Substitutions in a minibinder against a Micavibrio aeruginosavorus protein

The starting design is a 64-residue minibinder whose three helices lie against a DUF6950 domain-containing protein from Micavibrio aeruginosavorus. All structures and binding effects here are computed, not measured, and may be mistaken.

Target sequence: MIHKLKNWPGAFASALSHAQSKPFIWGENDCCLFACNCILAITGVDLARTFRGYNTANEATAHIAGYGGLYELVSAICREHGMPEIPPRQARRGDPVLFEGGFGLTLGICVGDKIVAPGRNSLSSYGILKGLHAWRIE

Starting design: SLEEFLDAFREAVKNLSREELERLYEIAREAYRAVKESDSGDREELAILYAMSSVIGQLLFERQ

Predicted complex (target, then binder):
């Protein structure tokens, strides 16, 4: 069962700060890896361990497609780690949230009243009400 | 392979206008949804339609 570490607020803040200084790069700082890097900082568990190592958008897309879509991939991984699906309005700081970005379904992380995910050159934020699905980290 | 198909698909559509990509995006998303909700459950068709819609979304994202 995955759970937050004792110093998770500082670790989460450091992960956000690190991602803010990075451009969007498939296989390094994309929406899925950003979210997993935040969760790794919060919990010590790397949810991306089975799919890290890709270098292109098409590699990432093919992997997600194998699950039938991003919701199916995220739901499967969260279920495996004991992260129950919750209403997005109940998400707390550090919880992953799936939302409809400008150009497709996107994974981000709740920071309170907003969801953050990588934009092209910095993190972008969205109101929590844009959330479609969320998962709880205890 | 799906990756080889996606390479070819991306090349075929990369020079479409923003408006053309937006229309194609909506068509691909509607097709994906229809297959996802069908009783047949064809996983290969679903994967292809998801991947096509995703590639179009990526091209639109890159154009911002």
């Amino acid at each position: 069962m995955i759970h937050k570490l004792k110093n998770w607020p500082g670790a989460f803040a450091s992960a956000l700060s690190h991602a803010q200084s990075k451009p969007f790069i498939w296989g390094e700082n994309d929406c899925c890896l950003f979210a997993c890097n935040c969760i790794l900082a919060i919990t010590g568990v790397d949810l991306a361990r089975t799919f890290r190592g890709y270098n292109t958008a098409n590699e990432a897309t093919a992997h997600i497609a194998g699950y039938g879509g991003l919701y199916e991939l995220v739901s499967a991984i969260c279920r495996e780690h004991g992260m129950p699906e919750i209403p997005p309005r109940q998400a707390r700081r550090g919880d992953p949230v799936l939302f409809e970005g400008g150009f497709g379904l996107t994974l981000g992380i709740c920071v309170g009243d907003k969801i953050v995910a990588p934009g092209r050159n910095s993190l972008s934020s969205y109101g929590i009400l844009k959330g479609l699905h969320a998962w709880r980290i205890e | 392979s799906l990756e080889e198909f996606l390479d070819a698909f991306r090349e075929a559509v990369k020079n479409l206008s923003r408006e053309e990509l937006e229309r194609l995006y909506e068509i691909a998303r509607e097709a994906y949804r229809a297959v996802k909700e069908s009783d047949s459950g064809d996983r290969e068709e679903l994967a292809i339609l998801y991947a096509m819609s995703s590639v179009i979304g990526q091209l639109l994202f890159e154009r911002q």

The binder's first helix rests on the target helix bearing Asn58, Glu59, Thr61 and Ala62. Its second helix forms salt bridges with target Glu72 and Glu100 and hydrogen bonds to loop backbones. Its third runs from target Ala65 past Trp26 to Phe24, Phe103 and Arg120. Every substitution is made in the binder, starting from the working design, meaning the best one so far.

Binder Val55, in the third helix, only grazes target Asn58. Could Val55 to Ile give the binder a tighter hold on the target? No, the predicted hold stays similar, and Val55 remains. Isoleucine brushes target Thr61 as well as Asn58, but its extra carbon apparently buries too little surface to matter.

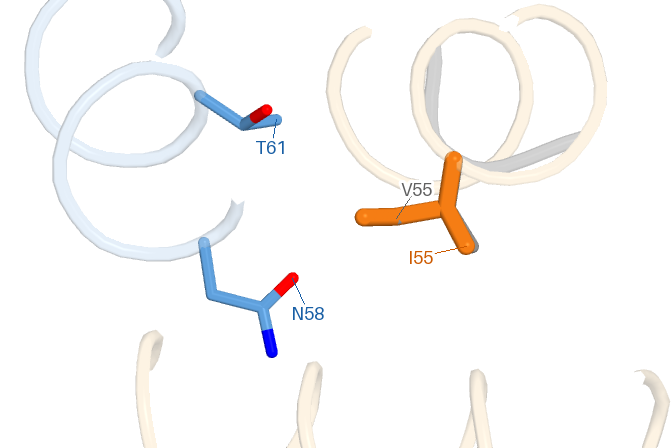
Val55 to Ile near target Asn58 and Thr61, with the old side chain gray, the new one orange and target residues blue. Each close-up shows one of several predicted models, with close polar atoms joined by dashes; the text follows the consensus of the predictions, so the two can differ.

Binder Leu6 lies against target Asn58 and Thr61, while binder Glu62 has a backbone hydrogen bond with target Arg120. What is the expected binding outcome of Leu6 to Asn with Glu62 to Asp? Probably much diminished binding. Asn6 hydrogen-bonds to the backbone of target Asn58 but leaves Thr61, and Asp62 trades the backbone bond for a salt bridge with Arg120. New polar contacts may be poor compensation for lost nonpolar packing, though either substitution could be responsible.

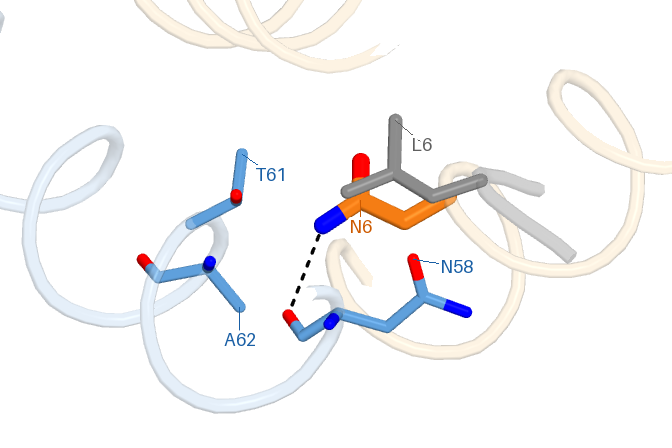
Leu6 to Asn beside target Asn58, Thr61 and Ala62.

Binder Gln58 rests on target Trp26 and hydrogen-bonds to target Thr61. If you tried Gln58 to His together with Glu62 to Asn, at the Arg120 contact, what would you anticipate? A steep decline in predicted binding. Asn62 preserves the backbone bond. His58 touches target Trp26 and Ala57 but loses the bond to Thr61, and binder Arg10 loses its bond to target Asn58. Those losses are plausible causes, although the two substitutions cannot be separated.

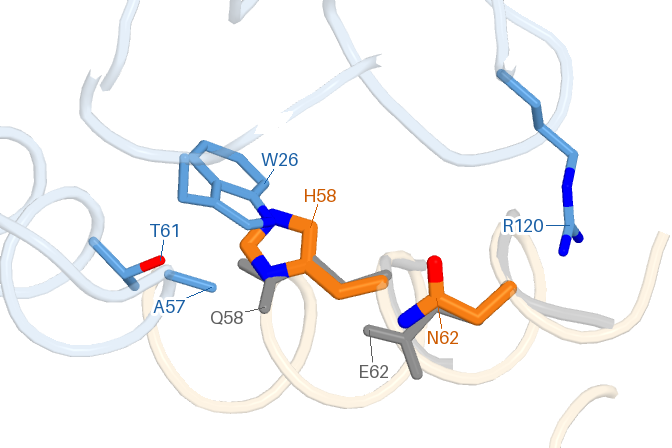
Gln58 to His and Glu62 to Asn with target Trp26, Ala57, Thr61 and Arg120.

In the binder's third helix, Gly57 just reaches target Phe103, and Val55 skims target Asn58. Would you keep or drop a variant with Val55 to Leu and Gly57 to Ile? Drop it; predicted binding suffers badly. The complex can no longer be modelled reliably, so there are no contacts to interpret. A branched side chain may not fit where glycine was, but that is a guess.

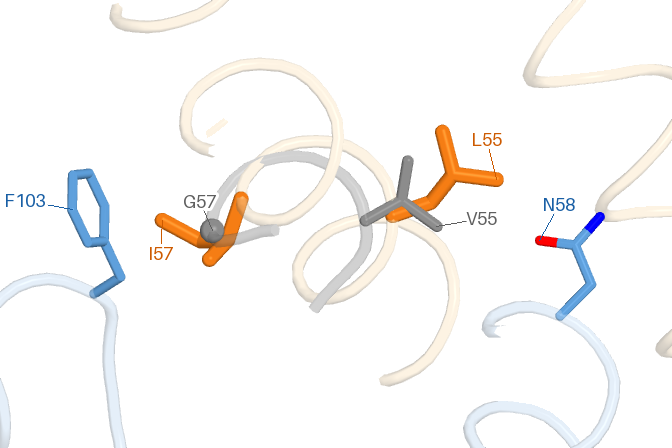
Gly57 to Ile and Val55 to Leu near target Asn58 and Phe103.

Binder Leu6, in the first helix, spans target Asn58 and Thr61. Assuming a Leu6 to Ala variant were built, would it beat the working design? Probably not; it is predicted to fall short. Alanine reaches only Asn58, and binder Arg10 loses its hydrogen bond to that residue. Binder Leu2 and Ser54 pick up contacts with target Ala65 and Thr61, respectively, but these seem not to replace leucine's bulk.

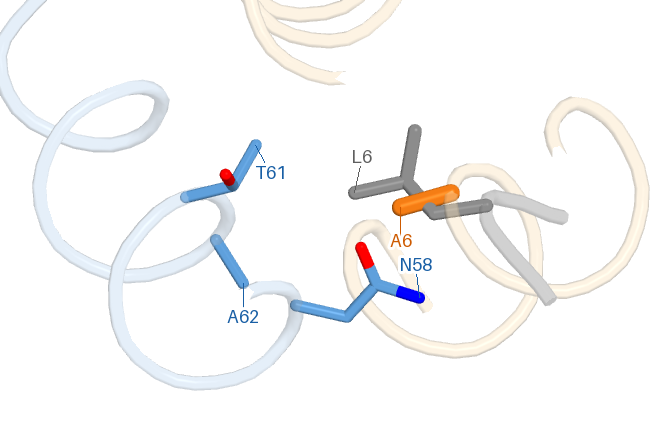
Leu6 to Ala beside target Asn58, Thr61 and Ala62.

Binder Leu46 lightly touches target Gly68, and the binder's terminal Gln64 leans on target Phe103. Is Leu46 to Tyr with Gln64 to Asn an improvement over the working design? No, it is predicted to be a large step backward. Tyr46 contacts Gly68 and hydrogen-bonds to its backbone, and Asn64 still meets Phe103. However, binder Tyr32 and Tyr25 lose their bonds to the backbones of Gly68 and Phe103, respectively. The pair may be disturbing the second helix's seating.

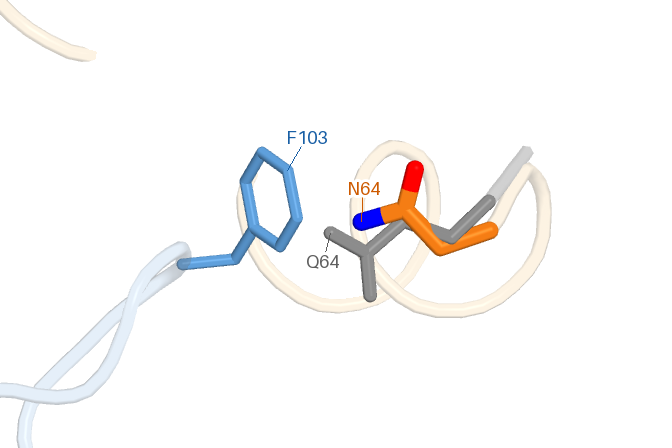
Gln64 to Asn next to target Phe103.

Binder Lys36, in the second helix, forms a salt bridge with target Glu72. Could Lys36 to Met tighten the binder's hold? No, the predicted hold is far looser. Methionine makes no lasting contact with the target, and binder Tyr25 loses its bond to the Phe103 backbone. Methionine approaches lysine in length but is uncharged, which suggests the positive charge is what counts.

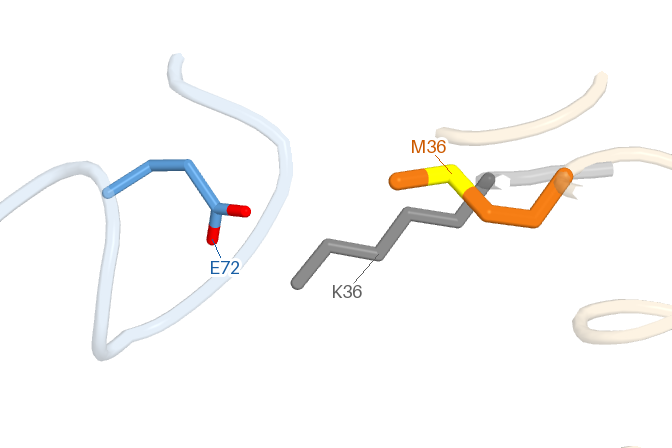
Lys36 to Met opposite target Glu72.

Binder Phe61, near the end of the third helix, nestles among target Phe24, Phe103 and Arg120. What is the expected outcome of Phe61 to Trp? Probably improved binding, and this variant becomes the working design. Tryptophan retains those neighbours, reaches target Gly119 and adds a backbone hydrogen bond with Arg120. The larger ring system likely fills this partly aromatic site more completely.

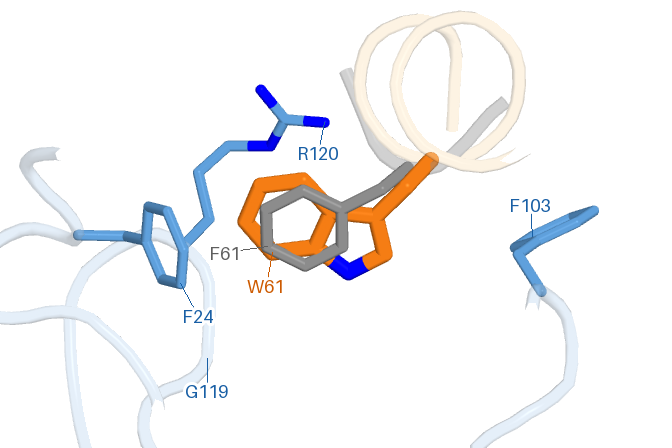
Phe61 to Trp among target Phe24, Phe103, Gly119 and Arg120.

Binder Ala47 sits against target Ala65, and binder Gln58 links target Trp26 and Thr61. If you tried Ala47 to Glu with Gln58 to Asp, what would you anticipate? A sharp decline in predicted binding. Glu47 touches target Ala65 and Gly66. Asp58 only skims target Trp26 and Ala57, the Thr61 bond is gone, and binder Glu3 and Arg10 lose contacts with target Asn58. Aspartate may be too short, and neither new charge finds a partner, so both substitutions could contribute.

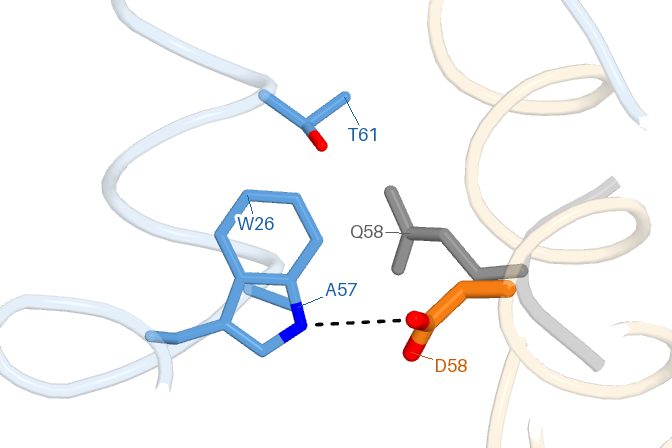
Gln58 to Asp near target Trp26, Ala57 and Thr61.

With Trp61 in the binder, its Leu6 still covers target Asn58 and Thr61. Would you keep or drop Leu6 to Ala in this setting? Drop it; modelled binding suffers again. Alanine gives up Thr61, and binder Arg10 loses its bond to target Asn58. Despite some gains elsewhere, binder Gln58 also leaves target Trp26, and binder Trp61 leaves target Gly119. Leucine may help position the third helix as well as the first.

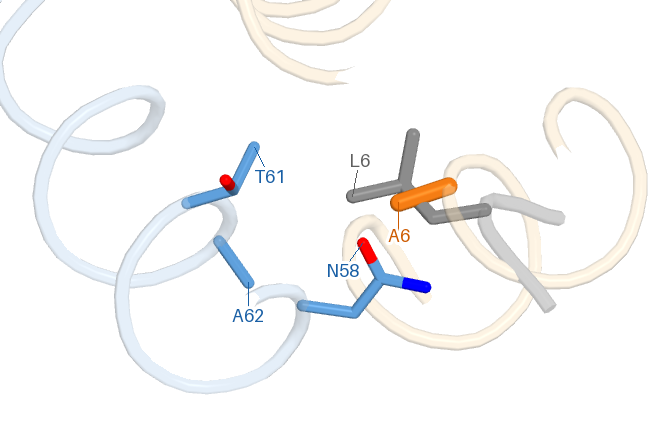
Leu6 to Ala with target Asn58, Thr61 and Ala62.

Binder Gln58 offers its side chain to target Trp26 and a hydrogen bond to target Thr61. Assuming a Gln58 to Tyr variant were built, would it beat the working design? Probably not; it is predicted to fall far short. Tyrosine keeps both interactions and adds target Ala57, but binder Arg10 loses its bond to target Asn58, and binder Trp61 slips from target Gly119. The cost seems to fall on neighbouring contacts.

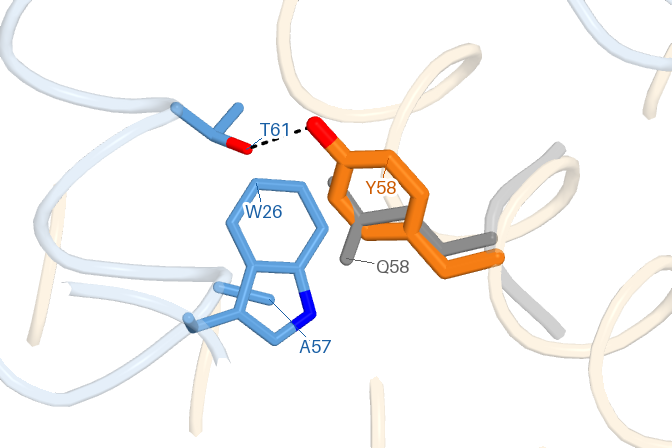
Gln58 to Tyr beside target Trp26, Ala57 and Thr61.

Binder Leu6 presents an aliphatic side chain to target Asn58 and Thr61. Is Leu6 to Tyr an improvement? No, it is a predicted step backward. Tyrosine adds target Ala57, and nearby packing increases, but the hydrogen bonds from binder Arg10 to target Asn58 and from binder Gln58 to target Thr61 both disappear. Since alanine also fares worse, leucine's intermediate size appears to suit this spot.

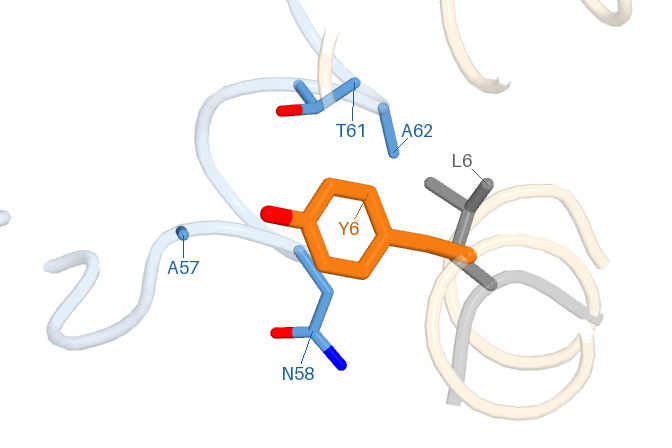
Leu6 to Tyr near target Ala57, Asn58, Thr61 and Ala62.

Binder Glu3 lies against target Asn58 and the likewise negative Glu59, while binder Ser54 grazes target Thr61. Could Glu3 to Leu with Ser54 to Ala give a tighter hold? Yes, the predicted hold is tighter, and both substitutions join Trp61 in the working design. Leu3 touches the same residues without the charge conflict, Ala54 still brushes Thr61, and binder Leu6 and Arg10 gain contacts with target Asn58. Relieved repulsion is a plausible reason, as is alanine's preference for helices; neither substitution is tested alone.

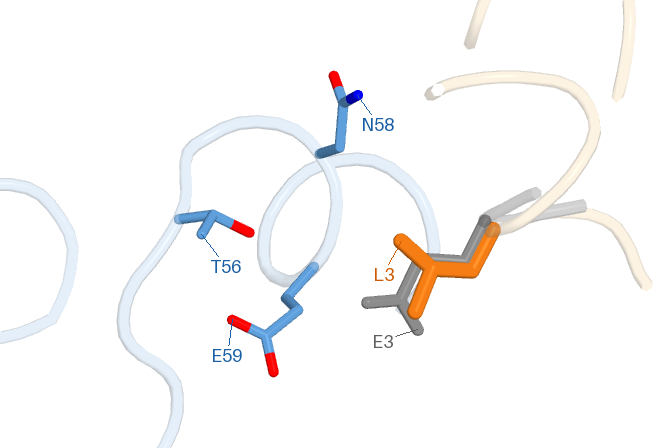
Glu3 to Leu near target Thr56, Asn58 and Glu59.

In this working design, binder Gln58 still touches target Trp26 and bonds to target Thr61. What is the expected outcome of Gln58 to Tyr now? Probably diminished binding. Tyrosine meets target Trp26 and Ala57, this time without the Thr61 bond, and binder Arg10 loses both its bond and its packing with target Asn58. Disturbance of Arg10 is common to both tyrosine trials and may underlie the decline.

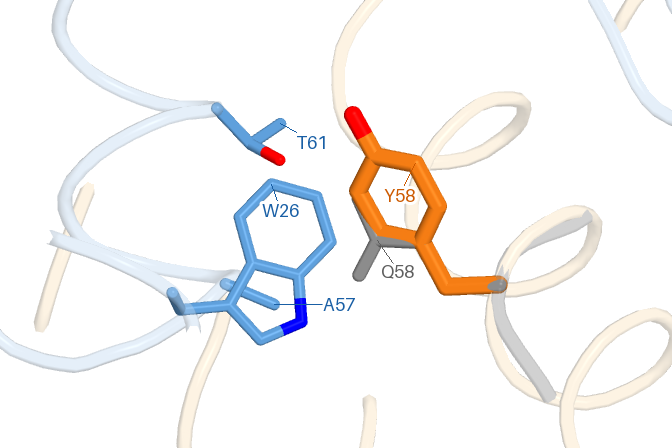
Gln58 to Tyr with target Trp26, Ala57 and Thr61.

Binder Lys36 remains paired with target Glu72. If you tried Lys36 to Met alongside Leu3, Ala54 and Trp61, what would you anticipate? A decline in predicted binding. Methionine again finds no steady partner, and binder Arg10, Leu46 and Trp61 lose packing against target Asn58, Gly68 and Phe103, respectively. The salt bridge may help steady the whole binder.

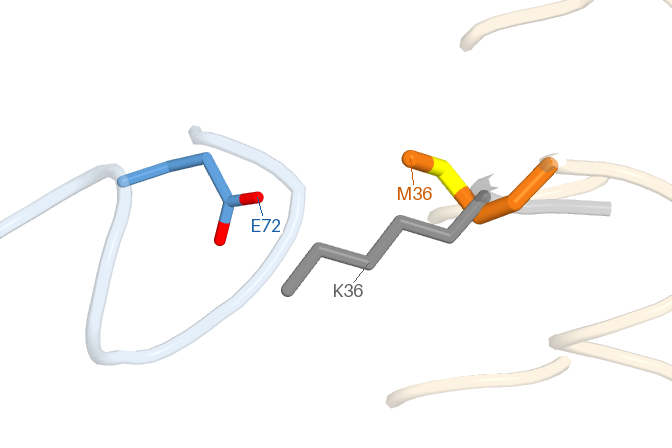
Lys36 to Met across from target Glu72.

Binder Ala12, in the first helix, has no consistent contact with the target. Would you keep or drop Ala12 to Arg? Either way; predicted binding hardly shifts, so Ala12 stays. Arginine does not engage the target either, and a charge this far from the interface presumably has little to act on.

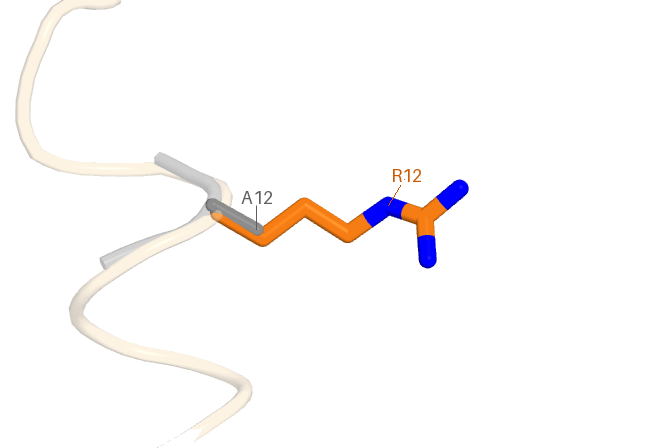
Ala12 to Arg, with no target residue close enough to be drawn.

Binder Gln58 holds a neutral amide by target Trp26 and Thr61. Assuming a Gln58 to Lys variant were built, would it beat the working design? Probably not; the prediction puts it far behind. Lysine touches target Trp26 and Ala57 but forms no bond to Thr61. Binder Arg10 lets go of target Asn58, as in every variant replacing Gln58, and binder Leu46 leaves target Gly68. Glutamine seems to fit while leaving Arg10 undisturbed.

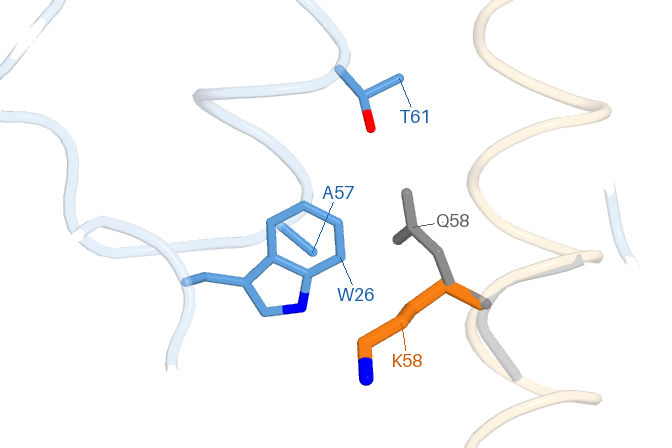
Gln58 to Lys beside target Trp26, Ala57 and Thr61.

Binder Tyr25 rests on target Phe103 and hydrogen-bonds to the backbone of Phe103 and Gly104, while binder Arg29 forms a salt bridge with target Glu100. Is Tyr25 to Thr with Arg29 to His an improvement? No, it is predicted to be a major step backward. Neither replacement keeps a steady contact, and binder Arg10, Leu46 and Leu60 lose packing too. Both side chains are probably too short, and histidine is mostly uncharged, but each one's share of the loss is unknown.

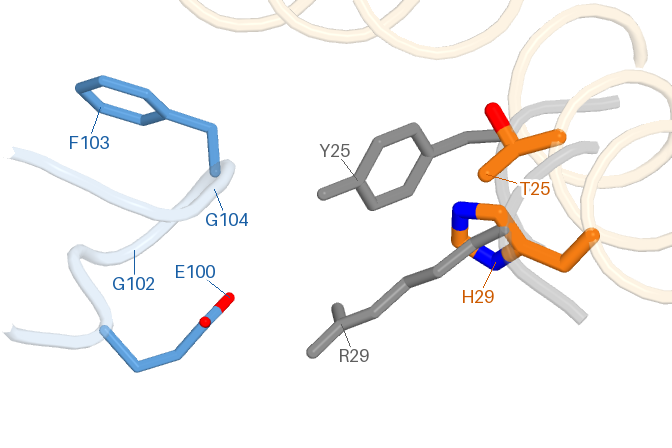
Tyr25 to Thr and Arg29 to His near target Glu100, Gly102, Phe103 and Gly104.

The best design overall carries Glu3 to Leu, Ser54 to Ala and Phe61 to Trp. It is predicted to bind far better than the starting design, with a confidently modelled interface.

Final design: SLLEFLDAFREAVKNLSREELERLYEIAREAYRAVKESDSGDREELAILYAMSAVIGQLLWERQ

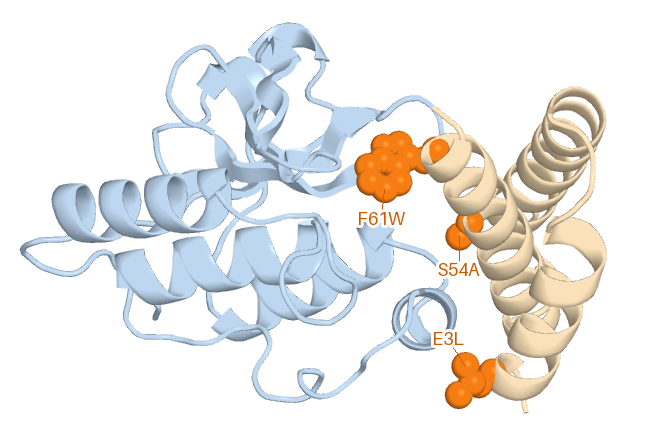
The whole final complex, with the target pale blue, the binder pale orange and side chains that differ from the start as orange spheres.

The predictions favor a large aromatic at binder position 61, with tryptophan filling the site formed by target Phe24, Phe103, Gly119 and Arg120. Along the target's Asn58 helix, they favor leucine at binder position 6 and an intact hydrogen bond from binder Arg10. Leucine at position 3, opposite target Glu59, is favored as a pair with alanine at 54. Binder position 58 does best with glutamine, beside target Trp26 and Thr61. On the second helix, the predictions favor Lys36 facing target Glu72 and, judged together, Tyr25 at the target's Phe103 loop and Arg29 facing Glu100.

They argue against shrinking or enlarging binder Leu6, replacing Gln58, or giving up the second helix's salt bridges, and suggest caution about adding bulk at Gly57 or placing an acid beside target Glu59. Peripheral substitutions at binder positions 12 and 55 can be neutral, and a new contact tends to bring no predicted benefit when it costs established hydrogen bonds nearby.